# Mutating a minibinder against a dihydroorotate dehydrogenase electron transfer subunit

The target was the FAD-binding FR-type domain of the electron transfer subunit of probable dihydroorotate dehydrogenase B (NAD(+)) from Thermoplasma volcanium.

Target sequence: MINLKIEENVKESQNVNTLYFNWDQDIRPGQFAMIWIPGYGEIPMSFSGLGRRKSITVKAYGSASRKLTELKAGDDLFLRGPYGNGFDV

Starting minibinder: MDLFEALAQFVGPAKSPDDAKTELKVLLNMYRFMKKQGYSEKDVQKQKSVAEKFIKANGMDVDVEGYDYSDPDNYIPDDGIADFIDFQKAALQ

Folding the sequences together gives this model.
């Protein structure tokens, strides 16, 4: 379990946010992380940005995903990964 | 390329037994979610087949129909699965 800090939360639309965080981990397209949301469980998230400044883009379908969209700069992001073999690009 | 083409990344063995456990959890929760949401029987059976191939490729002793979703370690909330499916499909565009 890795604890990272949210650098920025960008509201893309009413129910969609992109969370940015620094993680110096090589990630292939299609790989994912398990995001642990205390009190709500663990959900798989794909990466929308793969540089050193990683990003995940979250659509609020329910309470777990909505909790992610509410994180602020400086808040903790708890994750495990990467998982999957990734896509060929 | 559709969702099941994205799931081709799960055809081979995972990088470790611990990774296999986590990756299978995702595949089986997708199977549960698809049945619950009323996906076509064709798509439900495709997802089951993906999970079975993954189990075989990783030498796991897991019965797809016997997976215990009431165990919190095995369960993923529906909104996490819904978002993951949408994002995997979008990543292939």
């Amino acid at each position: 379990m890795i604890n990272l800090k949210i650098e920025e939360n960008v509201k893309e639309s009413q129910n969609v946010n992109t969370l940015y965080f620094n993680w110096d981990q090589d990630i292939r397209p299609g790989q994912f992380a398990m995001i642990w949301i205390p009190g709500y469980g663990e959900i798989p998230m794909s990466f929308s940005g793969l540089g050193r400044r990683k990003s995940i883009t979250v659509k609020a379908y329910g309470s777990a995903s909505r909790k992610l969209t509410e994180l602020k700069a400086g808040d903790d992001l708890f994750l495990r990964g990467p998982y999957g073999n990734g896509f060929d690009v | 390329m559709d969702l099941f083409e994205a799931l081709a990344q799960f055809v081979g063995p995972a990088k470790s037994p611990d990774d296999a456990k986590t990756e299978l959890k995702v595949l089986l929760n997708m199977y549960r979610f698809m049945k619950k949401q009323g996906y076509s029987e064709k798509d439900v059976q495709k997802q089951k087949s993906v999970a079975e191939k993954f189990i075989k490729a990783n030498g796991m002793d897991v019965d797809v129909e016997g997976y215990d979703y009431s165990d919190p370690d095995n369960y993923i909330p529906d909104d996490g699965i819904a978002d993951f499916i949408d994002f995997q499909k979008a990543a292939l565009q």

All structures and changes in binding described here were computed, and none was checked by experiment.

## Q9M

In the binder's first helix, Gln9 hydrogen-bonded to the backbone of target Gly30 and Gly86, and through its own backbone to Asn85. Replacing it with methionine left predicted affinity about the same, so the starting design remained the parent. Met9 only grazed the target, but binder Phe10 gained contacts with target Asn85 and Gly86, including a backbone hydrogen bond, which may have compensated.

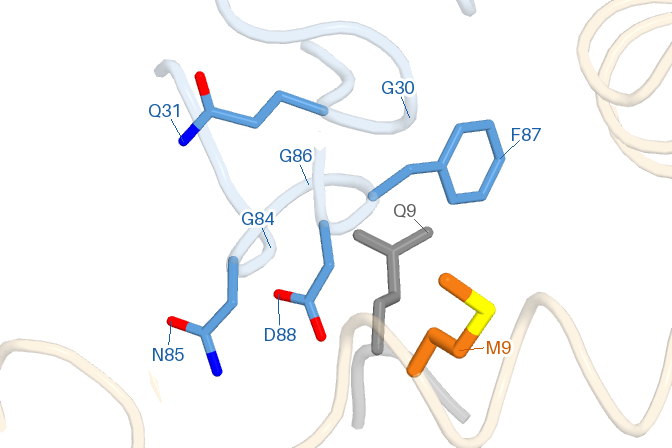
Q9M near target Gly30, Asn85 and Gly86, with the old side chain gray, the new one orange and target residues blue. Throughout, dashed lines are the polar contacts of just the one model drawn; some don't hold up in repeat predictions, and the text doesn't count them.

## Q88L

Binder Gln88, in the fourth helix, formed a hydrogen bond with target Ser46. The mutation to leucine was computed to be neutral and was not kept. Leu88 found no lasting contact, and binder Gln9 lost bonds to target Gly30 and Asn85, suggesting that these interactions contributed little in this parent.

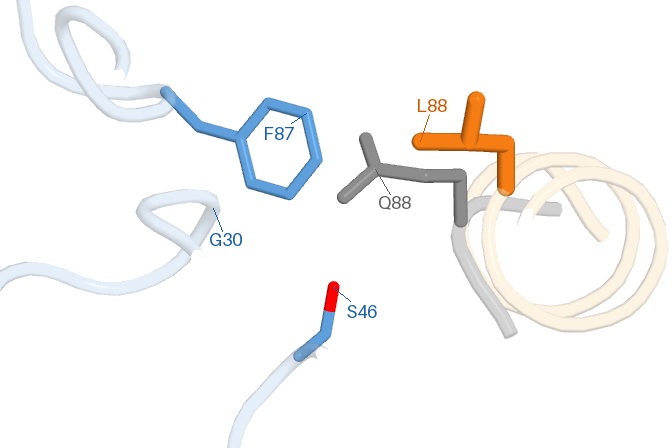
Q88L with target Gly30, Ser46 and Phe87.

## E23N

From the binder's second helix, Glu23 lay against target Tyr83 and hydrogen-bonded to the backbone of Gly84. Asparagine made no appreciable predicted difference, and the parent stayed. Asn23 touched target Phe32 instead, while binder Asp18 gained a salt bridge to Arg80 and a hydrogen bond to Tyr83, possibly offsetting the losses.

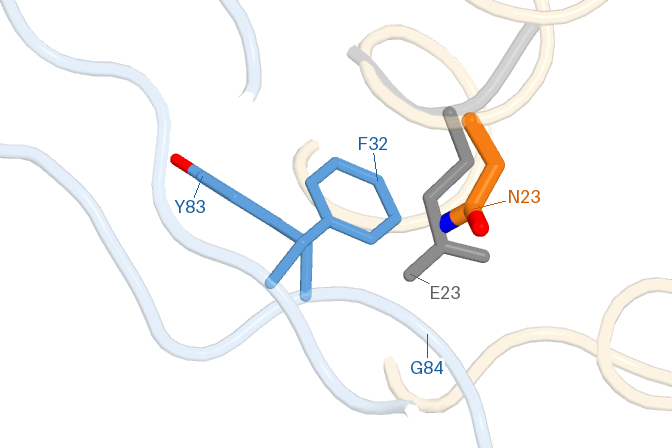
E23N beside target Phe32, Tyr83 and Gly84.

## L92S

Leu92, near the end of the binder's fourth helix, rested on target Phe87. With serine in its place, predicted affinity held steady, and leucine was retained. The small polar side chain hardly reached the ring, so this hydrophobic contact appeared dispensable.

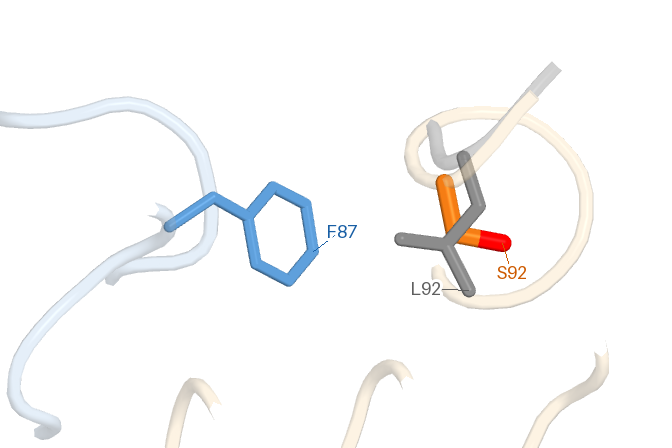
L92S next to target Phe87.

## A6L

Binder Ala6 met the same target ring, Phe87, from the first helix. Enlarging it to leucine had a neutral predicted effect and was not carried forward. Leu6 kept the contact and binder Gln9 joined it, but extra bulk here apparently offered little that alanine did not.

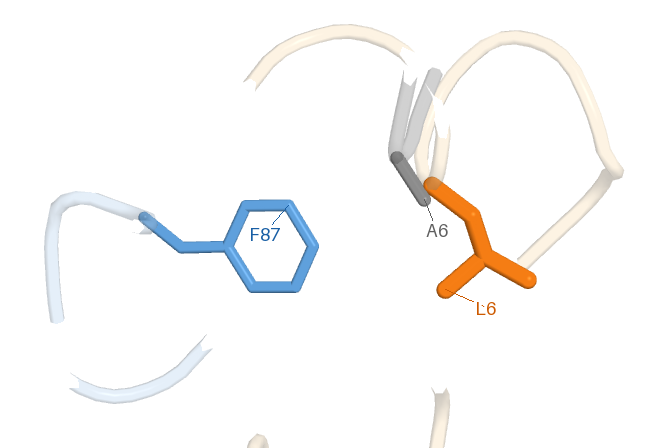
A6L alongside target Phe87.

## T22F

Thr22, in the binder's second helix, touched target Met34 and Tyr83 and hydrogen-bonded to Arg80. Phenylalanine was computed to be unfavorable, and the mutant was set aside. Its ring lay against Arg80 and Tyr83, but both it and binder Val26 lacked contact with Met34. A small hydroxyl-bearing side chain probably suited this spot because it could bond to the arginine while allowing close packing around it.

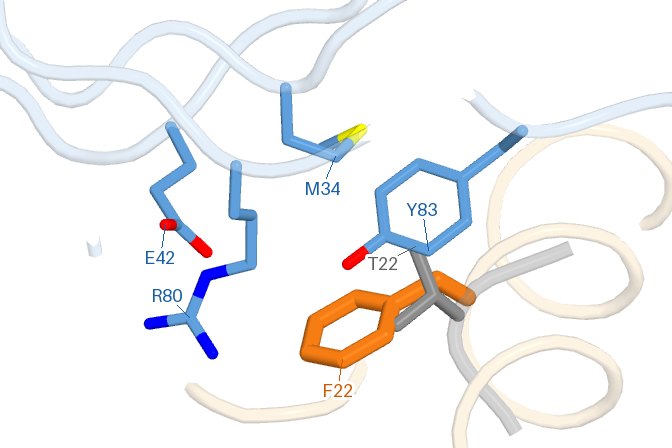
T22F among target Met34, Glu42, Arg80 and Tyr83.

## F87M

The binder's own Phe87, in the fourth helix, lay along target Ser46, Phe47 and Ser48. The methionine mutant was predicted to bind about as well as the parent, which stayed in place. Met87 merely brushed target Ser46 and Thr57, implying that the aromatic contacts had been worth little.

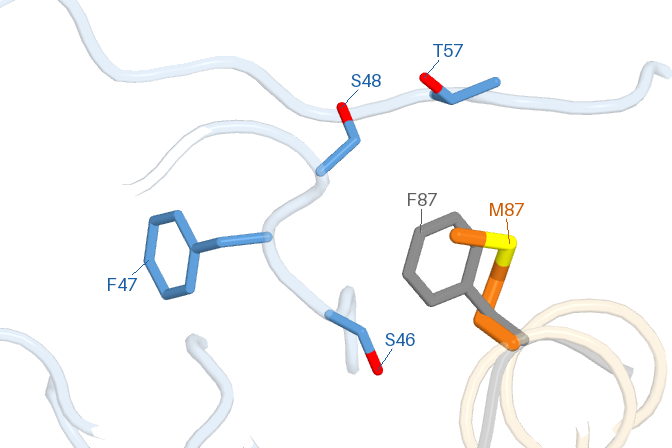
Binder F87M with target Ser46, Phe47, Ser48 and Thr57.

## K15N

Lys15, in a binder loop, donated a hydrogen bond to the backbone of target Gly84. Predicted affinity was essentially unchanged with asparagine, so lysine remained. The shorter side chain only skimmed target Asn85, but a new bond from the backbone of binder Pro13 to that residue may have balanced the loss.

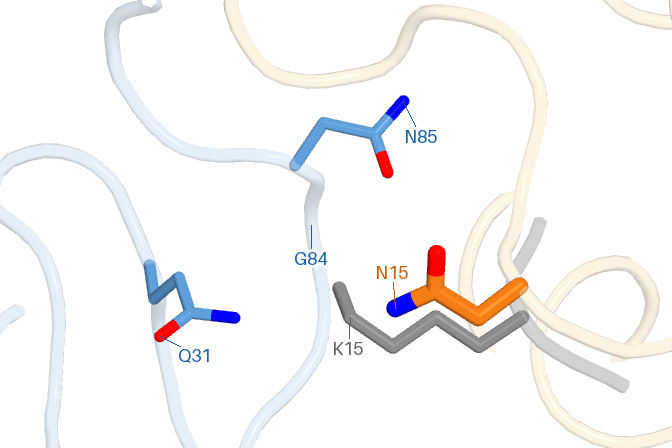
K15N near target Gln31, Gly84 and Asn85.

## F87Q

Binder Phe87, whose ring contacted target Ser46 through Ser48, was next changed to glutamine. The predicted effect was positive, and this mutant became the parent. Gln87 fitted against target Met45 and Ser46 and hydrogen-bonded to the backbone of Ser46 and Thr57. Along the same helix, binder Asp79, Asp83 and Ala91 gained contacts too. The amide probably helped by pairing with backbone groups that neither phenylalanine nor methionine could satisfy.

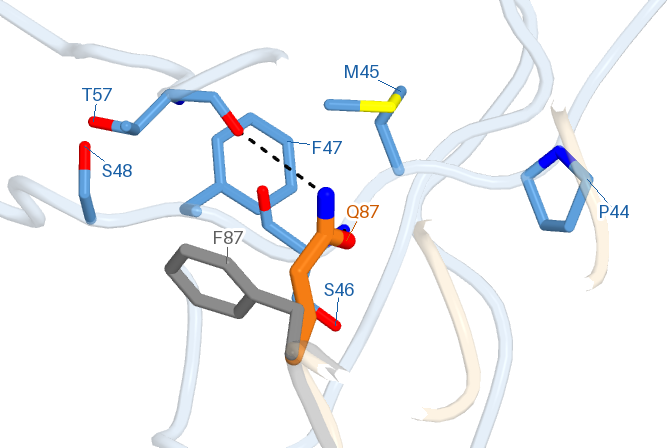
Binder F87Q with target Met45, Ser46, Phe47, Ser48 and Thr57.

## A82L

Ala82 of the binder's fourth helix sat against target Tyr61. Leucine was computed to be neither favorable nor unfavorable and was not adopted. It touched the same tyrosine and found no further partner, which may explain why its size brought no benefit.

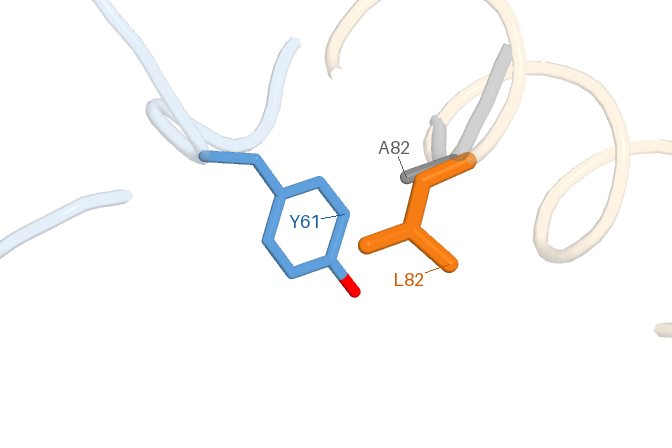
A82L beside target Tyr61.

## F10N

In the first helix, binder Phe10 had been in contact with target Phe32. Predicted affinity increased with asparagine, and F10N joined F87Q in the parent. In the new pose, Asn10 lay against target Phe87, and its backbone hydrogen-bonded to Asn85. Binder Leu7 also reached target Phe87, and binder Asp86 formed a salt bridge with Lys59. The benefit may therefore have come from a resettling of the interface as much as from the new side chain's own contacts.

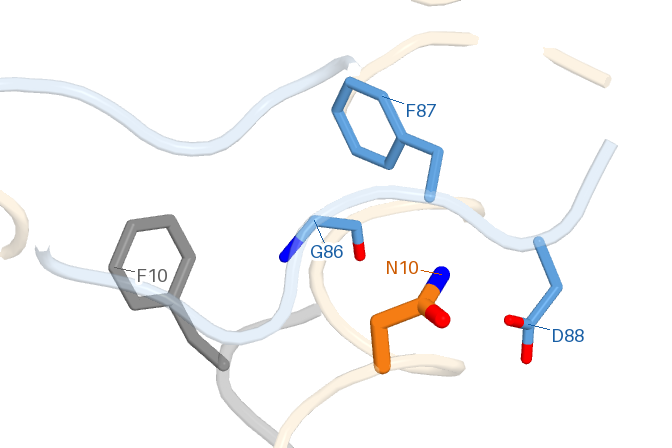
F10N, with the old binder laid onto the new pose, near target Gly86, Phe87 and Asp88.

## F84W

Binder Phe84, in the fourth helix, nestled against a hydrophobic patch formed by target Phe32, Pro44 and Met45. Tryptophan had a strongly negative predicted effect, and phenylalanine stayed. Trp84 still met Phe32 and Pro44 but lost Met45. That modest change hardly explained so large a penalty; the bigger ring may have fitted the space poorly.

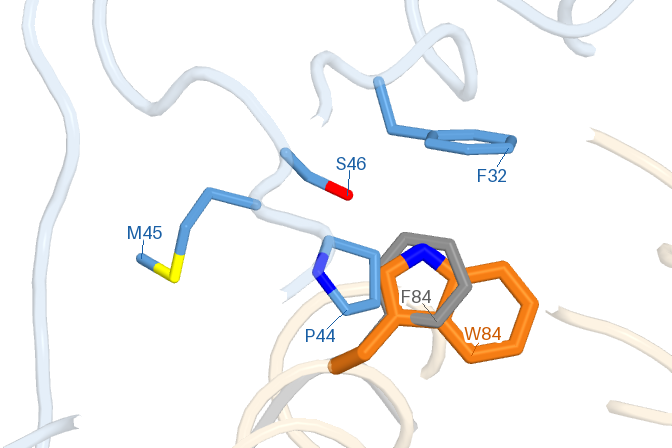
F84W with target Phe32, Pro44, Met45 and Ser46.

## D83F

The neighboring binder residue, Asp83, hydrogen-bonded to the backbone of target Lys59 and touched Lys59 and Tyr61. On mutation to phenylalanine, predicted affinity decreased, so the parent was retained. The ring contacted target Met45, Val58 and Tyr61 but could not make the hydrogen bond. Binder Asp86 also lost its salt bridge to Lys59, and Gln87 its bond to target Thr57. The new hydrophobic contacts seemingly could not repay the damage to this polar network.

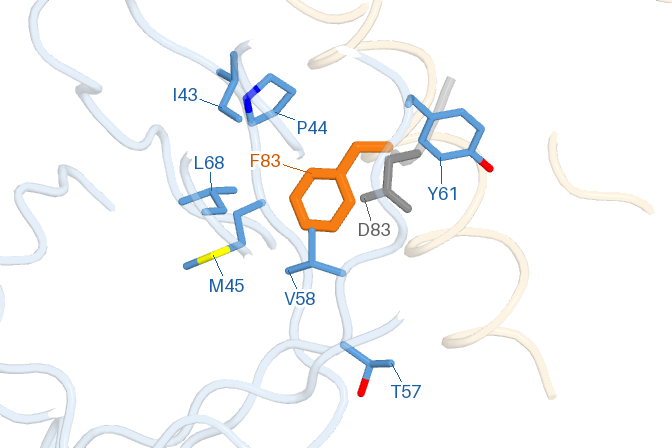
D83F among target Met45, Thr57, Val58 and Tyr61.

## E23Y

Binder Glu23, still against target Tyr83 and bonded to the Gly84 backbone, was now replaced by tyrosine. The mutation was computed to be unfavorable and was dropped. Tyr23 traded those contacts for target Phe32, as asparagine had done without penalty in an earlier parent. Bulk was thus a likelier cause than the lost bond, perhaps shifting the binder enough to explain why its Asp79 and Gln88 lost bonds to target Gly62 and Gly30.

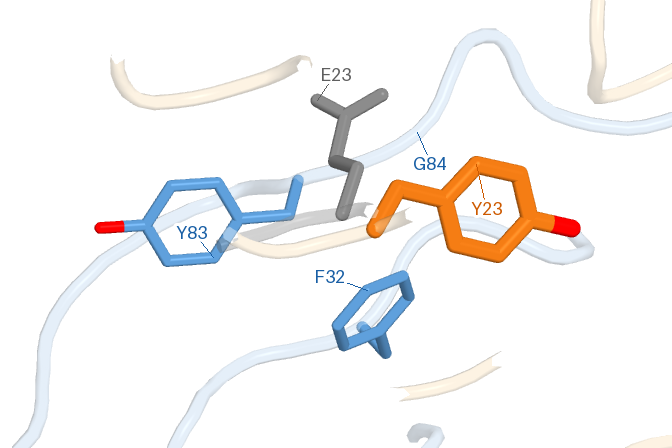
E23Y beside target Phe32, Tyr83 and Gly84.

## G80M

Gly80, in the binder's fourth helix, made only glancing contact with target Ile43 and Pro44. Methionine left predicted affinity where it was and was not kept. Met80 reached target Ile43 and Ser65, but binder Ile76 lost Ile43 and binder Val26 lost Met34, so the mutant appeared to exchange one set of contacts for another.

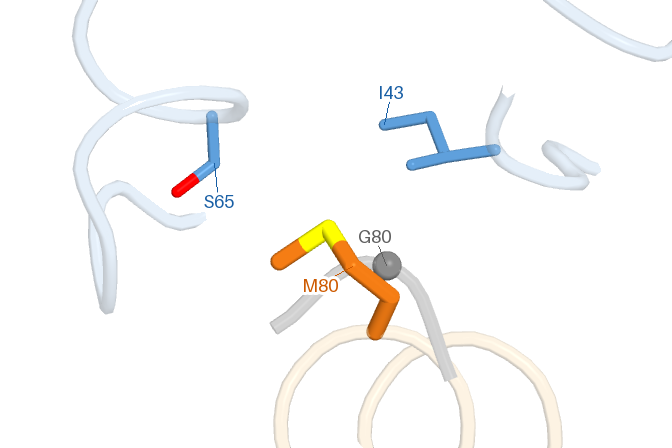
G80M near target Ile43 and Ser65.

## V26F

From the second helix, binder Val26 touched target Phe32, Met34 and Pro44. Predicted affinity decreased sharply with phenylalanine, and valine remained. Phe26 kept Phe32 and Pro44, but it and binder Thr22 both lost Met34, and binder Ile76 moved from target Ile43 to Met34. As with F84W, a larger residue probably crowded an already snug patch.

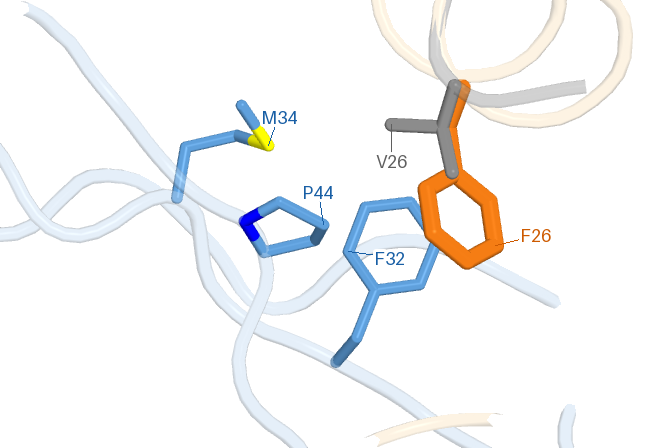
V26F with target Phe32, Met34 and Pro44.

## L3E

Leu3, early in the binder's first helix, scarcely reached target Phe87. Glutamate was computed to be highly unfavorable and was discarded. Glu3 had no stable target contact, binder Ala6 and Gln88 lost target Phe87, and binder Asn10 lost its backbone bond to Asn85. Leucine may have helped position the helix through hydrophobic packing within the binder, a role that a charged residue would fill poorly.

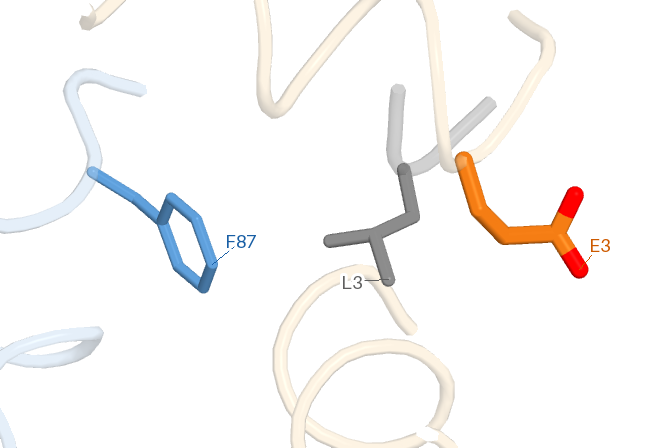
L3E and target Phe87.

## V11F

Val11, in the loop after the binder's first helix, lightly touched target Asn85. Phenylalanine had a positive predicted effect, and this mutant became the parent. Phe11 reached target Phe32, plausibly restoring the aromatic contact given up at binder position 10. Binder Gln9 and Asn10 also gained hydrogen bonds to the backbone of target Asp88 and Gly30, respectively. These gains apparently outweighed losses that included the salt bridge from binder Asp86 to target Lys59.

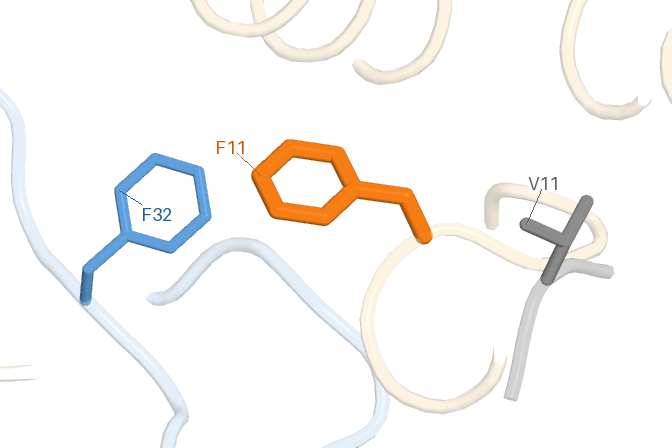
V11F next to target Phe32.

## G80L

Binder Gly80, still at the fringe of target Ile43 and Pro44, was changed to leucine. The predicted effect was neutral, and glycine stayed. Leu80 leaned on Ile43, but binder Lys25 lost its salt bridge to target Glu42, and binder Val26 lost Met34 and Pro44. As with methionine, a local gain seemed to be cancelled elsewhere.

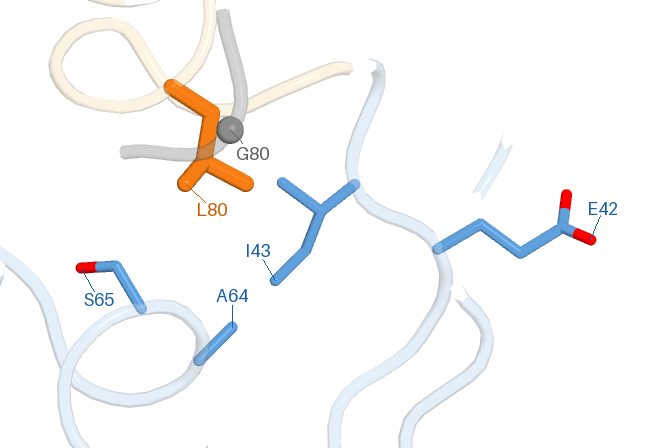
G80L among target Glu42, Ile43, Ala64 and Ser65.

## F10N, V11F and F87Q together

The best design overall carried F10N, V11F and F87Q. Its predicted affinity was far higher than that of the starting minibinder, and its interface was modelled with confidence.

Final sequence: MDLFEALAQNFGPAKSPDDAKTELKVLLNMYRFMKKQGYSEKDVQKQKSVAEKFIKANGMDVDVEGYDYSDPDNYIPDDGIADFIDQQKAALQ

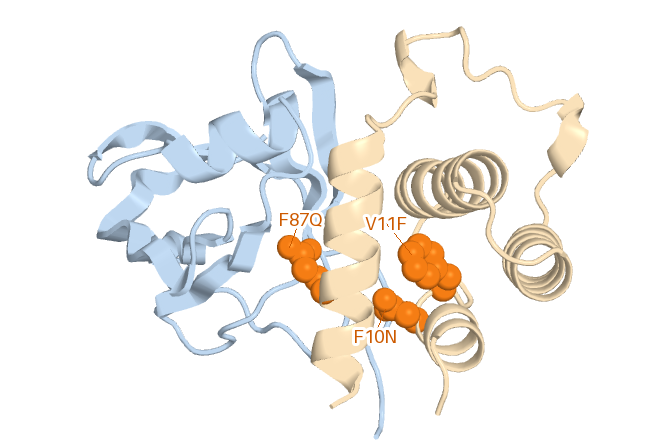
The whole final complex, with the target pale blue, the binder pale orange and side chains that differ from the start as orange spheres.

## What the predictions favored

At the target's hydrophobic patch of Phe32, Met34 and Pro44, the predictions favored nonpolar side chains of closely matched size. Binder Val26 and Phe84 covered this surface, and enlarging either was computed to be very costly. An added ring was favorable at loop position 11, where it reached target Phe32.

Around that patch, the models favored polar side chains that could bond to the target's backbone. Binder Gln87 paired with target Ser46 and Thr57, binder Asp83 with Lys59, and binder Asn10 with Gly30, Asn85 and Gly86. Binder Thr22 added a bond to target Arg80. Binder Asp79 bonded to the target helix at Ser63 through Ser65, and binder Lys25 paired with Glu42, although no mutant tested either.

The substitutions tried at binder positions 6, 9, 15, 80, 82, 88 and 92 made little predicted difference, so simply adding hydrophobic surface was not enough. The changes to avoid, according to the predictions, were aromatic rings at binder positions 22, 23 and 83 and, above all, phenylalanine at 26, tryptophan at 84 and a negative charge in place of Leu3.